# An Aspartate Among Lysines: Recognition of a HicA-Family Toxin by an Antibody Fv

An aspartate on a helix gives this site its character: most of the charged side chains around it are lysines and arginines, so a binder meets a largely basic surface with one conspicuous acidic point. The target is a bacterial HicA-family toxin, the toxin half of a type II toxin-antitoxin system. The binder is an antibody Fv, with a heavy and a light variable domain. Structures and outcomes alike are computed here; none is a measured affinity.

Target sequence: MKSYSSREVIKALQADGWYQVNVVGSHHQFKHPTKKGRVTVKHPDKDIPRKTLDSIERQSGLRFR

Starting binder, heavy then light: VH: QVQLVQSGAEVKKPGASVKVSCKASGYTFTDYSMNWVRQAPGQGLEWMGNILILIGSTNYNEKFKNRVTMTRDTSTSTVYMELSSLRSEDTAVYYCARFGQPGFEYWGQGTLVTVSS VL: DIVMTQSPDSLAVSLGERATINCKSSQSHGDSEDANKFLTWYQQKPGQPPKLLIYWASNRASGVPDRFSGSGSGTDFTLTISSLQAEDVAVYYCQNRYGDLWTFGGGTKVEIK

A model of the two together, with the target as the first chain:
Amino acid sequence: MKSYSSREVIKALQADGWYQVNVVGSHHQFKHPTKKGRVTVKHPDKDIPRKTLDSIERQSGLRFR
Amino acid sequence: QVQLVQSGAEVKKPGASVKVSCKASGYTFTDYSMNWVRQAPGQGLEWMGNILILIGSTNYNEKFKNRVTMTRDTSTSTVYMELSSLRSEDTAVYYCARFGQPGFEYWGQGTLVTVSS
Amino acid sequence: DIVMTQSPDSLAVSLGERATINCKSSQSHGDSEDANKFLTWYQQKPGQPPKLLIYWASNRASGVPDRFSGSGSGTDFTLTISSLQAEDVAVYYCQNRYGDLWTFGGGTKVEIK
């Protein structure tokens, strides 16, 4: 099971078409032009906990395994 | 300096398969998606699908969904597109193109695939 | 899914004159702001891959001359070349994305009259 940094996850989101709309503290929020909802990523974070990755997966529809 | 270098031209018979490679350099390979776009002689651009490099997930144009497979090898920074059950109408130049916002900024040089009996 | 319709198919314009290329999508994104986020224009010359020209409907890519401009929103978009130069002879493509699928317009060939 690979671990992921917030930098990698943000880049993957951007490569899927998500774009940043807000930053509150260390929390970066992303929107997609044709996908519903928002994705929030704490950044920087060198090693995102699995529980947090599960939340990002639900929000984004991407699978980080 | 960003470069996308594709494998050489191919000549195939109907019913065969072709696998085109696209080797990336000059950037963090896993930060982007790689898209495949083809162009038949005298025709427009047709998006075939993409692969999100970090996680390996793919999206395919429904037209090709049953015949195309896109894969990547992060150890060699190379993406592959394989098209099976080739027909004469698959004769085209096949391009790889990088996306990670705002558009397809870098393109490979193109690979001519000719399908003839 | 989404169809991108370019008009005209070809266009002949005198040097120094204005060229106008239209692109219409069969569907709109949600908000009007979101509709522009993937609307992209490419220039392609014979024997070359396409070159990114305009992104997000109206932003010029690096190194693209000021005579190129993009406009529009929703389903209707325009590429304008304010003063056609000889090196602008090319085929121009619009592109958009809906869901996970990218779609190109059919292309517009621009020639010198």
């Amino acid at each position: 099971m690979k671990s992921y940094s917030s930098r990698e996850v943000i880049k993957a989101l951007q490569a899927d078409g998500w774009y940043q709309v807000n930053v509150v503290g260390s929390h970066h929020q992303f929107k997609h032009p044709t996908k519903k909802g928002r994705v929030t990523v704490k950044h920087p974070d060198k090693d995102i906990p699995r529980k947090t990755l599960d939340s990002i997966e639900r929000q984004s529809g991407l699978r980080f395994r | 300096q960003v470069q996308l270098v594709q494998s050489g031209a191919e000549v195939k018979k109907p019913g065969a398969s072709v696998k085109v490679s696209c080797k990336a350099s000059g950037y963090t390979f896993t930060d982007y998606s790689m898209n495949w776009v083809r162009q038949a002689p005298g025709q427009g651009l047709e998006w075939m699908g993409n692969i999100l490099i970090l996680i390996g997930s793919t999206n395919y144009n429904e037209k090709f969904k049953n015949r195309v497979t896109m894969t990547r090898d992060t150890s060699t920074s190379t993406v592959y597109m394989e098209l099976s059950s080739l027909r004469s109408e698959d004769t085209a130049v096949y391009y790889c193109a990088r996306f990670g916002q705002p558009g397809f900024e870098y393109w490979g040089q193109g690979t001519l695939v000719t399908v003839s009996s | 899914d989404i169809v991108m319709t370019q008009s005209p198919d070809s266009l002949a314009v005198s040097l120094g004159e204005r060229a106008t290329i239209n692109c219409k999508s069969s569907q709109s994104h949600g908000d009007s702001e979101d509709a522009n986020k993937f609307l992209t224009w490419y220039q392609q010359k014979p024997g070359q891959p396409p070159k990114l020209l305009i992104y997000w409907a109206s932003n010029r890519a690096s190194g693209v001359p000021d005579r190129f401009s993009g406009s529009g929103s929703g389903t209707d978009f325009t590429l304008t070349i304010s003063s056609l130069q000889a090196e602008d002879v090319a085929v121009y493509y619009c592109q958009n994305r809906y869901g996970d699928l990218w779609t190109f317009g059919g292309g517009t060939k621009v020639e010198i009259k």

Residues are numbered sequentially along each chain. The aspartate is Asp16 of the target. Beside it lie Ala12 and Ala15 on the helix, the loop from His32 to Lys36, and a nonpolar patch containing Leu62 and Phe64. Each variant below is compared with the parent sequence, the best design so far.

## Around Ala15 and Asp16

The first variant carries heavy Leu52→Tyr/heavy Phe99→Ser/light Gly99→Ala, and it is predicted to fall far below the parent sequence in binding the target. Leu52, in CDR-H2, packs against target Ala15 and Leu62; Tyr52 keeps Ala15 and gains a hydrogen bond to Asp16, but loses Leu62. In CDR-H3, Phe99 covers Ala15, whereas Ser99 makes no steady contact. In CDR-L3, the backbone hydrogen bond from Gly99 to Thr34 gives way to a slight touch from Ala99. The lost nonpolar contact probably matters, though the three substitutions cannot be separated. The parent sequence stands.

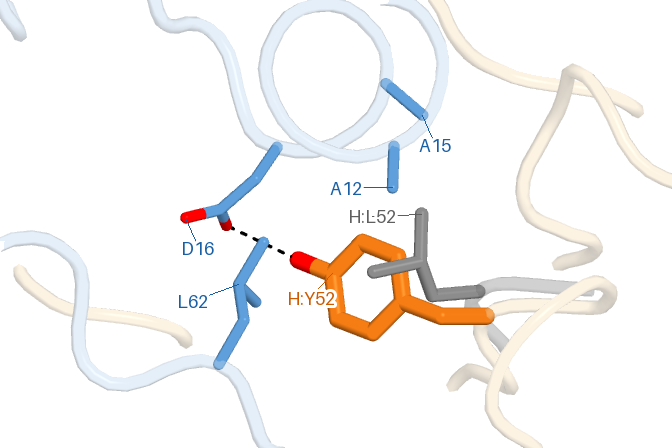
Heavy Leu52→Tyr near target Ala12, Ala15, Asp16 and Leu62, with the old side chain in gray, the new one in orange and the target's residues in blue. Throughout, dashed lines are the polar contacts of just the one model drawn; only those that persist from model to model count as bonds in the text.

In terms of binding the target, heavy Pro102→Gly/light Gly30→Ser/light Asp100→Asn presumably leaves the binder about on par with the parent sequence, which is retained. Position 102 in CDR-H3 has no steady contact before or after, and position 30 in CDR-L1 only grazes Pro33 in both forms. Light Asp100, in CDR-L3, forms a salt bridge with Lys35 but sits close to the like charge of Asp16; Asn100 forms a hydrogen bond to Lys35 instead. Losing an attraction and a repulsion together may roughly balance.

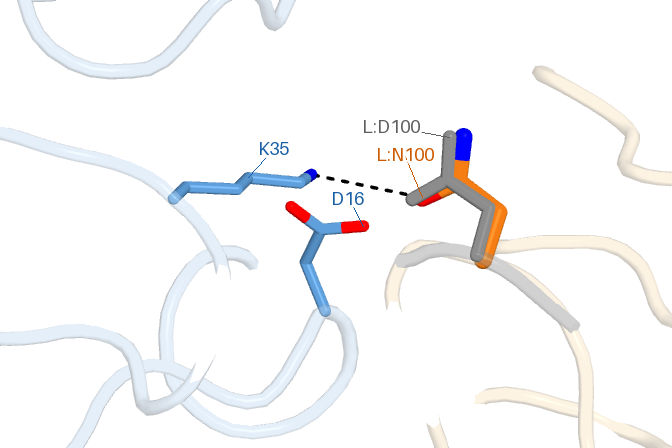
Light Asp100→Asn beside target Asp16 and Lys35.

Heavy Tyr32→Glu/heavy Leu52→Lys/light Arg97→Ser is expected to lower affinity for the target severely, so the parent sequence does not change. In the parent, Tyr32 of CDR-H1 only grazes Ala15, Leu52 packs on Ala15 and Leu62, and Arg97 of CDR-L3 forms both a salt bridge and a hydrogen bond with Asp16. The variant's own contacts are not modelled reliably. Serine cannot replace arginine's positive charge opposite Asp16, which may be part of the cost.

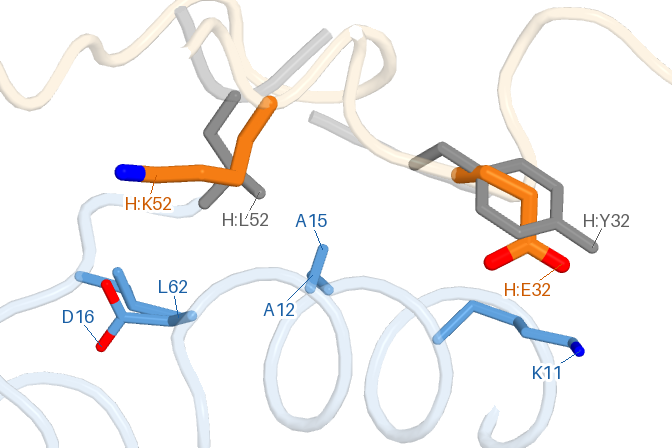
Heavy Leu52→Lys and heavy Tyr32→Glu near target Lys11, Ala12, Ala15, Asp16 and Leu62.

## From the Lys36 Loop to Arg7

A note on heavy Ser33→Ala/light Gly30→Tyr/light Lys37→Arg: predicted binding goes up, and this variant becomes the parent sequence. In CDR-H1, Ser33 barely meets Ala15, while Ala33 packs against it. In CDR-L1, Tyr30 gains contact with Lys36, but Arg37 gives up the contacts that Lys37 made with Tyr19 and Pro33. Heavy Leu52 also gains contact with Asp16. The added packing may outweigh what is lost at position 37, but no single substitution can claim the gain.

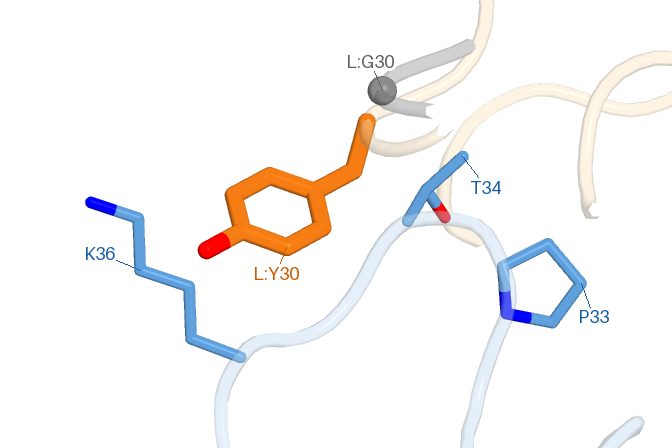
Light Gly30→Tyr near target Pro33, Thr34 and Lys36.

With heavy Leu52→Pro/light Tyr98→Phe in place, the binder is predicted to perform far worse than the parent sequence, which is kept. Leu52 packs on Ala15, Asp16 and Leu62; Pro52 makes no steady contact with any of them. In CDR-L3, Tyr98 packs on Thr34, and Phe98 retains only a trace of that contact. The emptied contact at position 52 is a likely contributor, although the change at position 98 came with it.

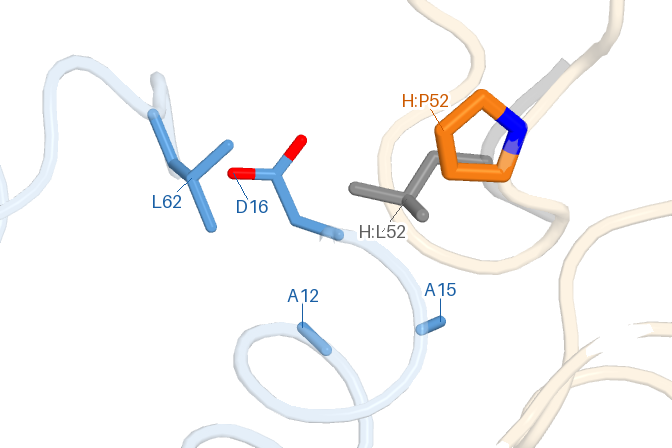
Heavy Leu52→Pro near target Ala12, Ala15, Asp16 and Leu62.

In terms of binding the target, heavy Asp31→Ser/light Asp34→Glu/light Gly99→Ser presumably makes the binder much inferior to the parent sequence, which remains in place. Heavy Asp31, in CDR-H1, pairs with Arg7 and packs on Lys11; Ser31 keeps only the Lys11 contact. Light Asp34, in CDR-L1, bonds to Tyr19 and forms a salt bridge with Lys31; Glu34 keeps the Tyr19 bond and touches Pro33, but the salt bridge is gone. Ser99 preserves the backbone hydrogen bond to Thr34. Losing two charge pairs on a basic surface plausibly accounts for much of the drop.

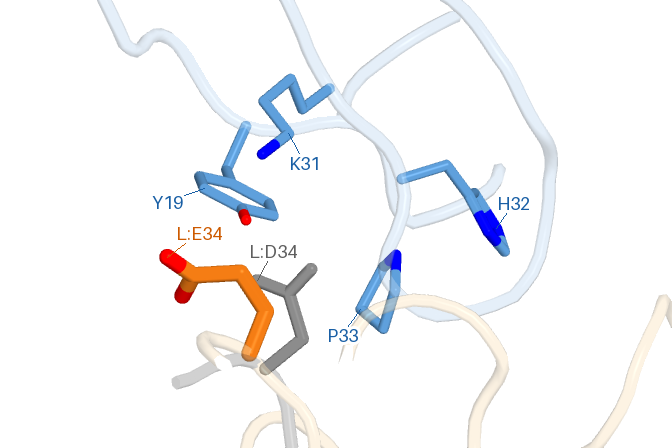
Light Asp34→Glu near target Tyr19, Lys31, His32 and Pro33.

## The Helix, Arg63 and Thr34

Heavy Leu54→Tyr/heavy Phe99→Tyr/light Gly99→Ser is expected to lower affinity for the target greatly, and the parent sequence carries on. Yet the modelled contacts look well preserved. In CDR-H2, Tyr54 still packs on Tyr4 and Glu8 and adds a hydrogen bond to Glu8. Tyr99 keeps the contacts of Phe99 with Ala15 and Gly17, Ser99 keeps its backbone hydrogen bond to Thr34, and light Phe38 gains contact with His32. These contacts do not explain the result.

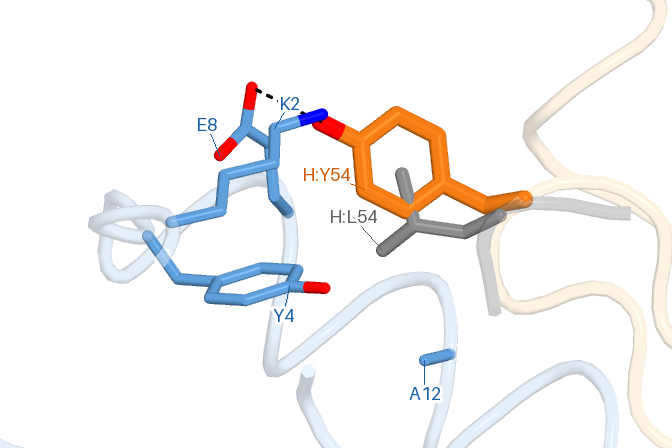
Heavy Leu54→Tyr near target Lys2, Tyr4, Glu8 and Ala12.

A note on heavy Leu52→Ile/heavy Ser57→Asn/light Gly99→Leu: predicted binding rises, and the variant is the new parent sequence. Ile52 keeps Asp16 and gains Ala12, but gives up Ala15 and Leu62. At the previously idle position 57 in CDR-H2, the Asn side chain hydrogen-bonds to the backbone of Arg63 and packs on that residue. Leu99 retains the backbone hydrogen bond to Thr34 while its side chain covers Thr34 and Lys35. Light Phe38 also meets His32. The new contacts at positions 57 and 99 may drive the gain, in proportions that remain unknown.

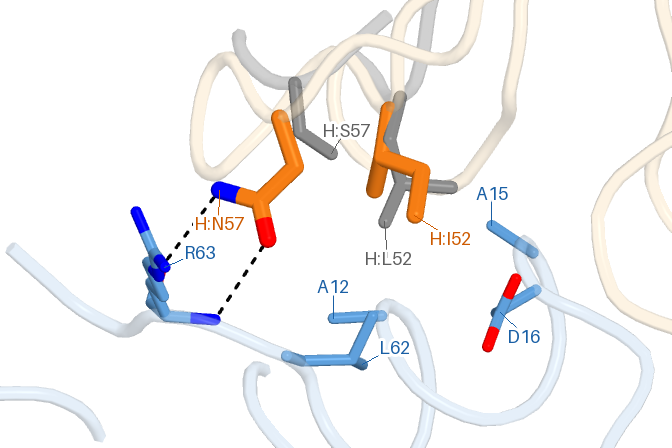
Heavy Leu52→Ile and heavy Ser57→Asn near target Ala12, Ala15, Asp16, Leu62 and Arg63.

The variant with heavy Phe99→Asn/light Asp34→Glu is predicted to bind the target less well than the parent sequence, which is not replaced. Asn99 hydrogen-bonds to the backbone of Ala15 but loses the packing of Phe99 on Ala15 and Gly17. Glu34 only brushes Tyr19, losing both the hydrogen bond there and the salt bridge with Lys31. Heavy Ala33 and Gln101 also lose contacts, with Ala15 and Gly17 respectively. One polar bond probably does not repay so much lost contact.

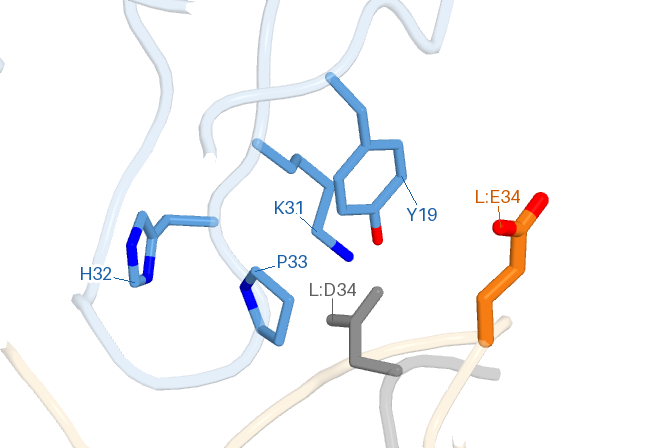
Light Asp34→Glu near target Tyr19, Lys31, His32 and Pro33, on the later parent sequence.

## CDR-H2 and the Thr34–Lys35 Loop

In terms of binding the target, heavy Ile52→Arg/heavy Leu54→Ser/light Leu99→Met presumably makes the binder far inferior to the parent sequence, which stays. In the parent, Ile52 packs on Ala12 and Asp16, Leu54 on Tyr4 and Glu8, and Leu99 on Thr34 and Lys35. None of the replacements can be placed reliably, so their contacts offer no explanation. Exchanging two nonpolar side chains in CDR-H2 for polar ones is a possible cause.

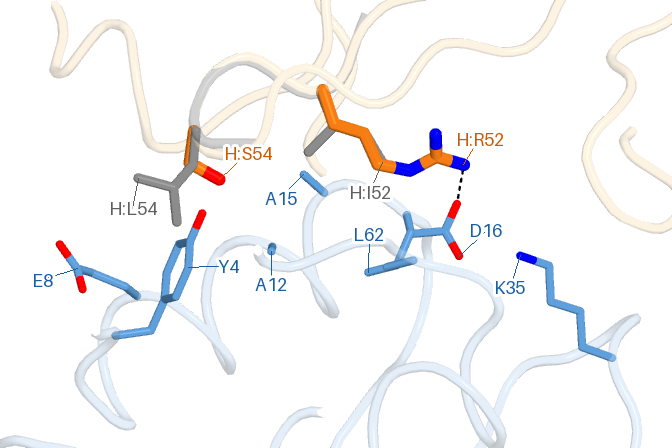
Heavy Ile52→Arg and heavy Leu54→Ser near target Tyr4, Glu8, Ala12, Ala15, Asp16, Lys35 and Leu62.

Light Asp31→Glu/light Leu99→Val is expected to leave affinity for the target about intact, and the parent sequence is retained. In CDR-L1, Glu31 maintains the salt bridge with Lys31, and neighboring light Glu33 gains one too. Val99 keeps the backbone hydrogen bond to Thr34 and the packing on Lys35, but not the side-chain contact with Thr34. Both substitutions conserve the character of the original residue, charge in one case and nonpolarity in the other, which fits the small effect.

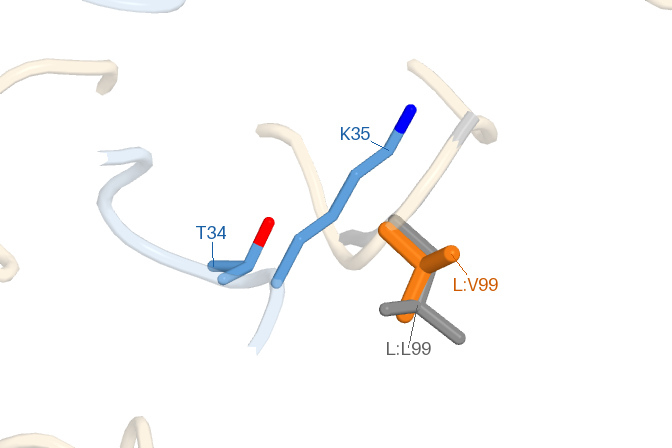
Light Leu99→Val near target Thr34 and Lys35.

A note on heavy Ala33→Ser/heavy Asn57→Ser/light Leu99→Gly, which restores three starting residues: predicted binding goes down, and the parent sequence holds. Ser33 still packs on Ala15. Ser57, however, loses both contacts with Arg63, and Gly99 keeps only the backbone hydrogen bond to Thr34, without packing on Thr34 or Lys35. Contacts of heavy Ile55 with Tyr4, heavy Gln101 with Gly17 and light Arg37 with Pro33 also disappear. The missing side chains at positions 57 and 99 are a reasonable explanation.

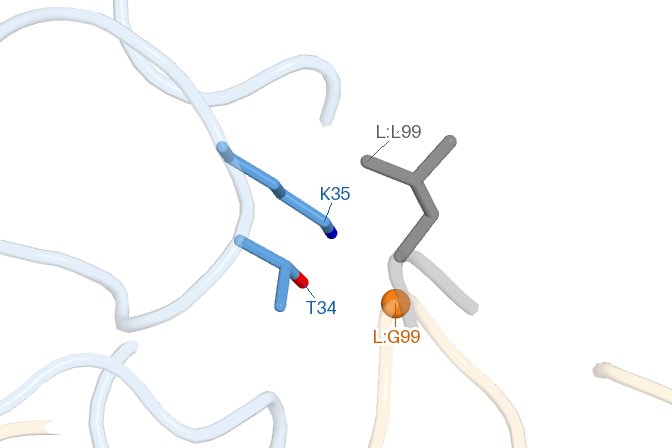
Light Leu99→Gly near target Thr34 and Lys35.

## Pro33, Leu62 and Phe64

Carrying light Phe38→Thr/light Asn59→Lys, the binder is predicted to outperform the parent sequence and takes its place. Phe38, in CDR-L1, packs on Gly17, His32 and Pro33; the smaller Thr38 keeps only Pro33. Position 59, in CDR-L2, has no steady contact in either form. Elsewhere, heavy Ile55 gains Ala12 and light Arg97 gains His32. Those gains may help, but the local contacts alone do not explain the improvement.

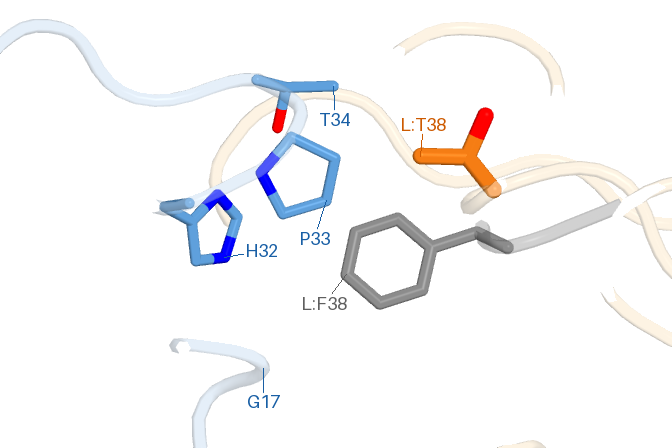
Light Phe38→Thr near target Gly17, His32, Pro33 and Thr34.

In terms of binding the target, heavy Ile55→Trp/heavy Phe99→Asp/light Asp100→Trp presumably makes the binder far inferior to the parent sequence, which is kept. Ile55, in CDR-H2, packs among Tyr4, Ala12, Leu62 and Phe64; Phe99 packs on Ala15 and Gly17; Asp100 pairs with Lys35. The variant's contacts cannot be modelled with confidence. A charged Asp99 is poorly suited to replace the nonpolar packing of Phe99, but the shares of the three changes remain open.

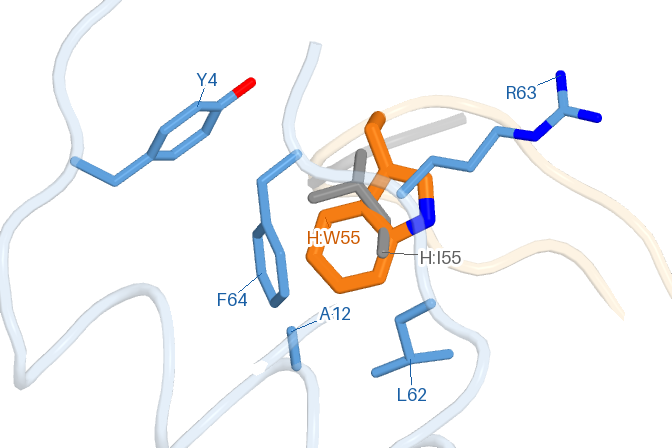
Heavy Ile55→Trp near target Tyr4, Ala12, Leu62, Arg63 and Phe64.

Heavy Ile55→Phe/light Leu99→Ser is expected to lower affinity for the target markedly, leaving the parent sequence as it was. Phe55 still packs on Tyr4, Ala12 and Phe64, but exchanges Leu62 for Arg63. Ser99 keeps the backbone hydrogen bond to Thr34 and loses the side-chain packing. Heavy Asn57 no longer contacts Arg63, and light Arg97 no longer packs on His32. The larger aromatic ring may disturb its surroundings, although the loss of Leu99 is an equally open explanation.

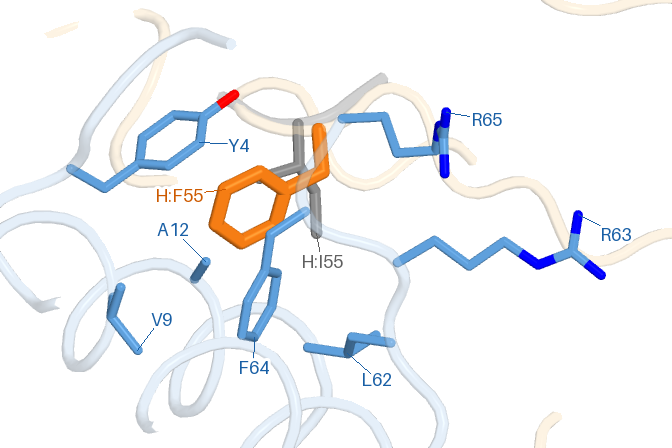
Heavy Ile55→Phe near target Tyr4, Val9, Ala12, Leu62, Arg63, Phe64 and Arg65.

## The Assembled Interface

The best design overall is the parent sequence established by light Phe38→Thr/light Asn59→Lys. It is predicted to be far better than the starting binder.

Final binder, heavy then light: VH: QVQLVQSGAEVKKPGASVKVSCKASGYTFTDYAMNWVRQAPGQGLEWMGNIIILIGNTNYNEKFKNRVTMTRDTSTSTVYMELSSLRSEDTAVYYCARFGQPGFEYWGQGTLVTVSS VL: DIVMTQSPDSLAVSLGERATINCKSSQSHYDSEDANRTLTWYQQKPGQPPKLLIYWASKRASGVPDRFSGSGSGTDFTLTISSLQAEDVAVYYCQNRYLDLWTFGGGTKVEIK

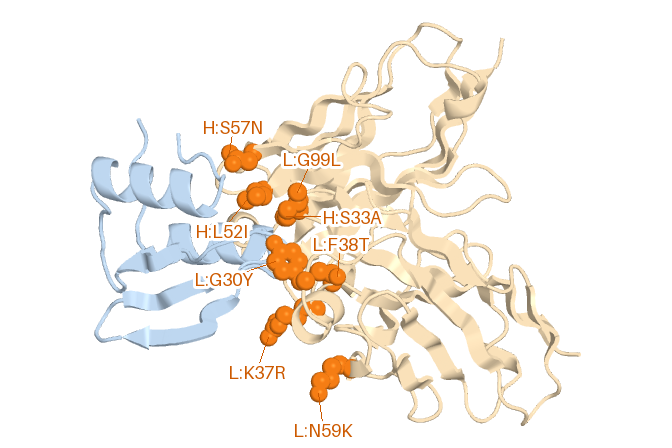
The whole final complex, with the target in pale blue, the binder in pale orange and the side chains that differ from the start as orange spheres.

## What This Surface Asks of a Binder

The predictions favor a nonpolar core from the heavy chain. Position 52 does best with Leu or Ile; Tyr, Lys, Pro and Arg all appear in variants predicted to be far worse. Leu54, Ile55 and Phe99 are likewise best kept, since every replacement tried there accompanies a decline, even the conservative Tyr99 and Phe55. Small Ala33 and the Arg63-binding Asn57 belong to the favored design, though neither was tested alone.

Around that core, charge should be complementary. Heavy Asp31 faces Arg7, light Asp34 faces Lys31, and light Arg97 faces Asp16. Glu is a doubtful stand-in for Asp34, having lost the salt bridge in both variants that carried it, whereas light position 31 seems to accept either acid. At light position 100, Asn appears tolerable in place of Asp.

Light position 99 favors Leu or Val, which add side-chain packing to the backbone hydrogen bond with Thr34; Gly and Ser keep that bond in the models but offer less cover. Light position 38 does not need a large aromatic residue. What to avoid, then, is polarity or charge in the nonpolar core, and the loss of charged partners at its rim. Because substitutions were always combined, these remain preferences rather than proven rules.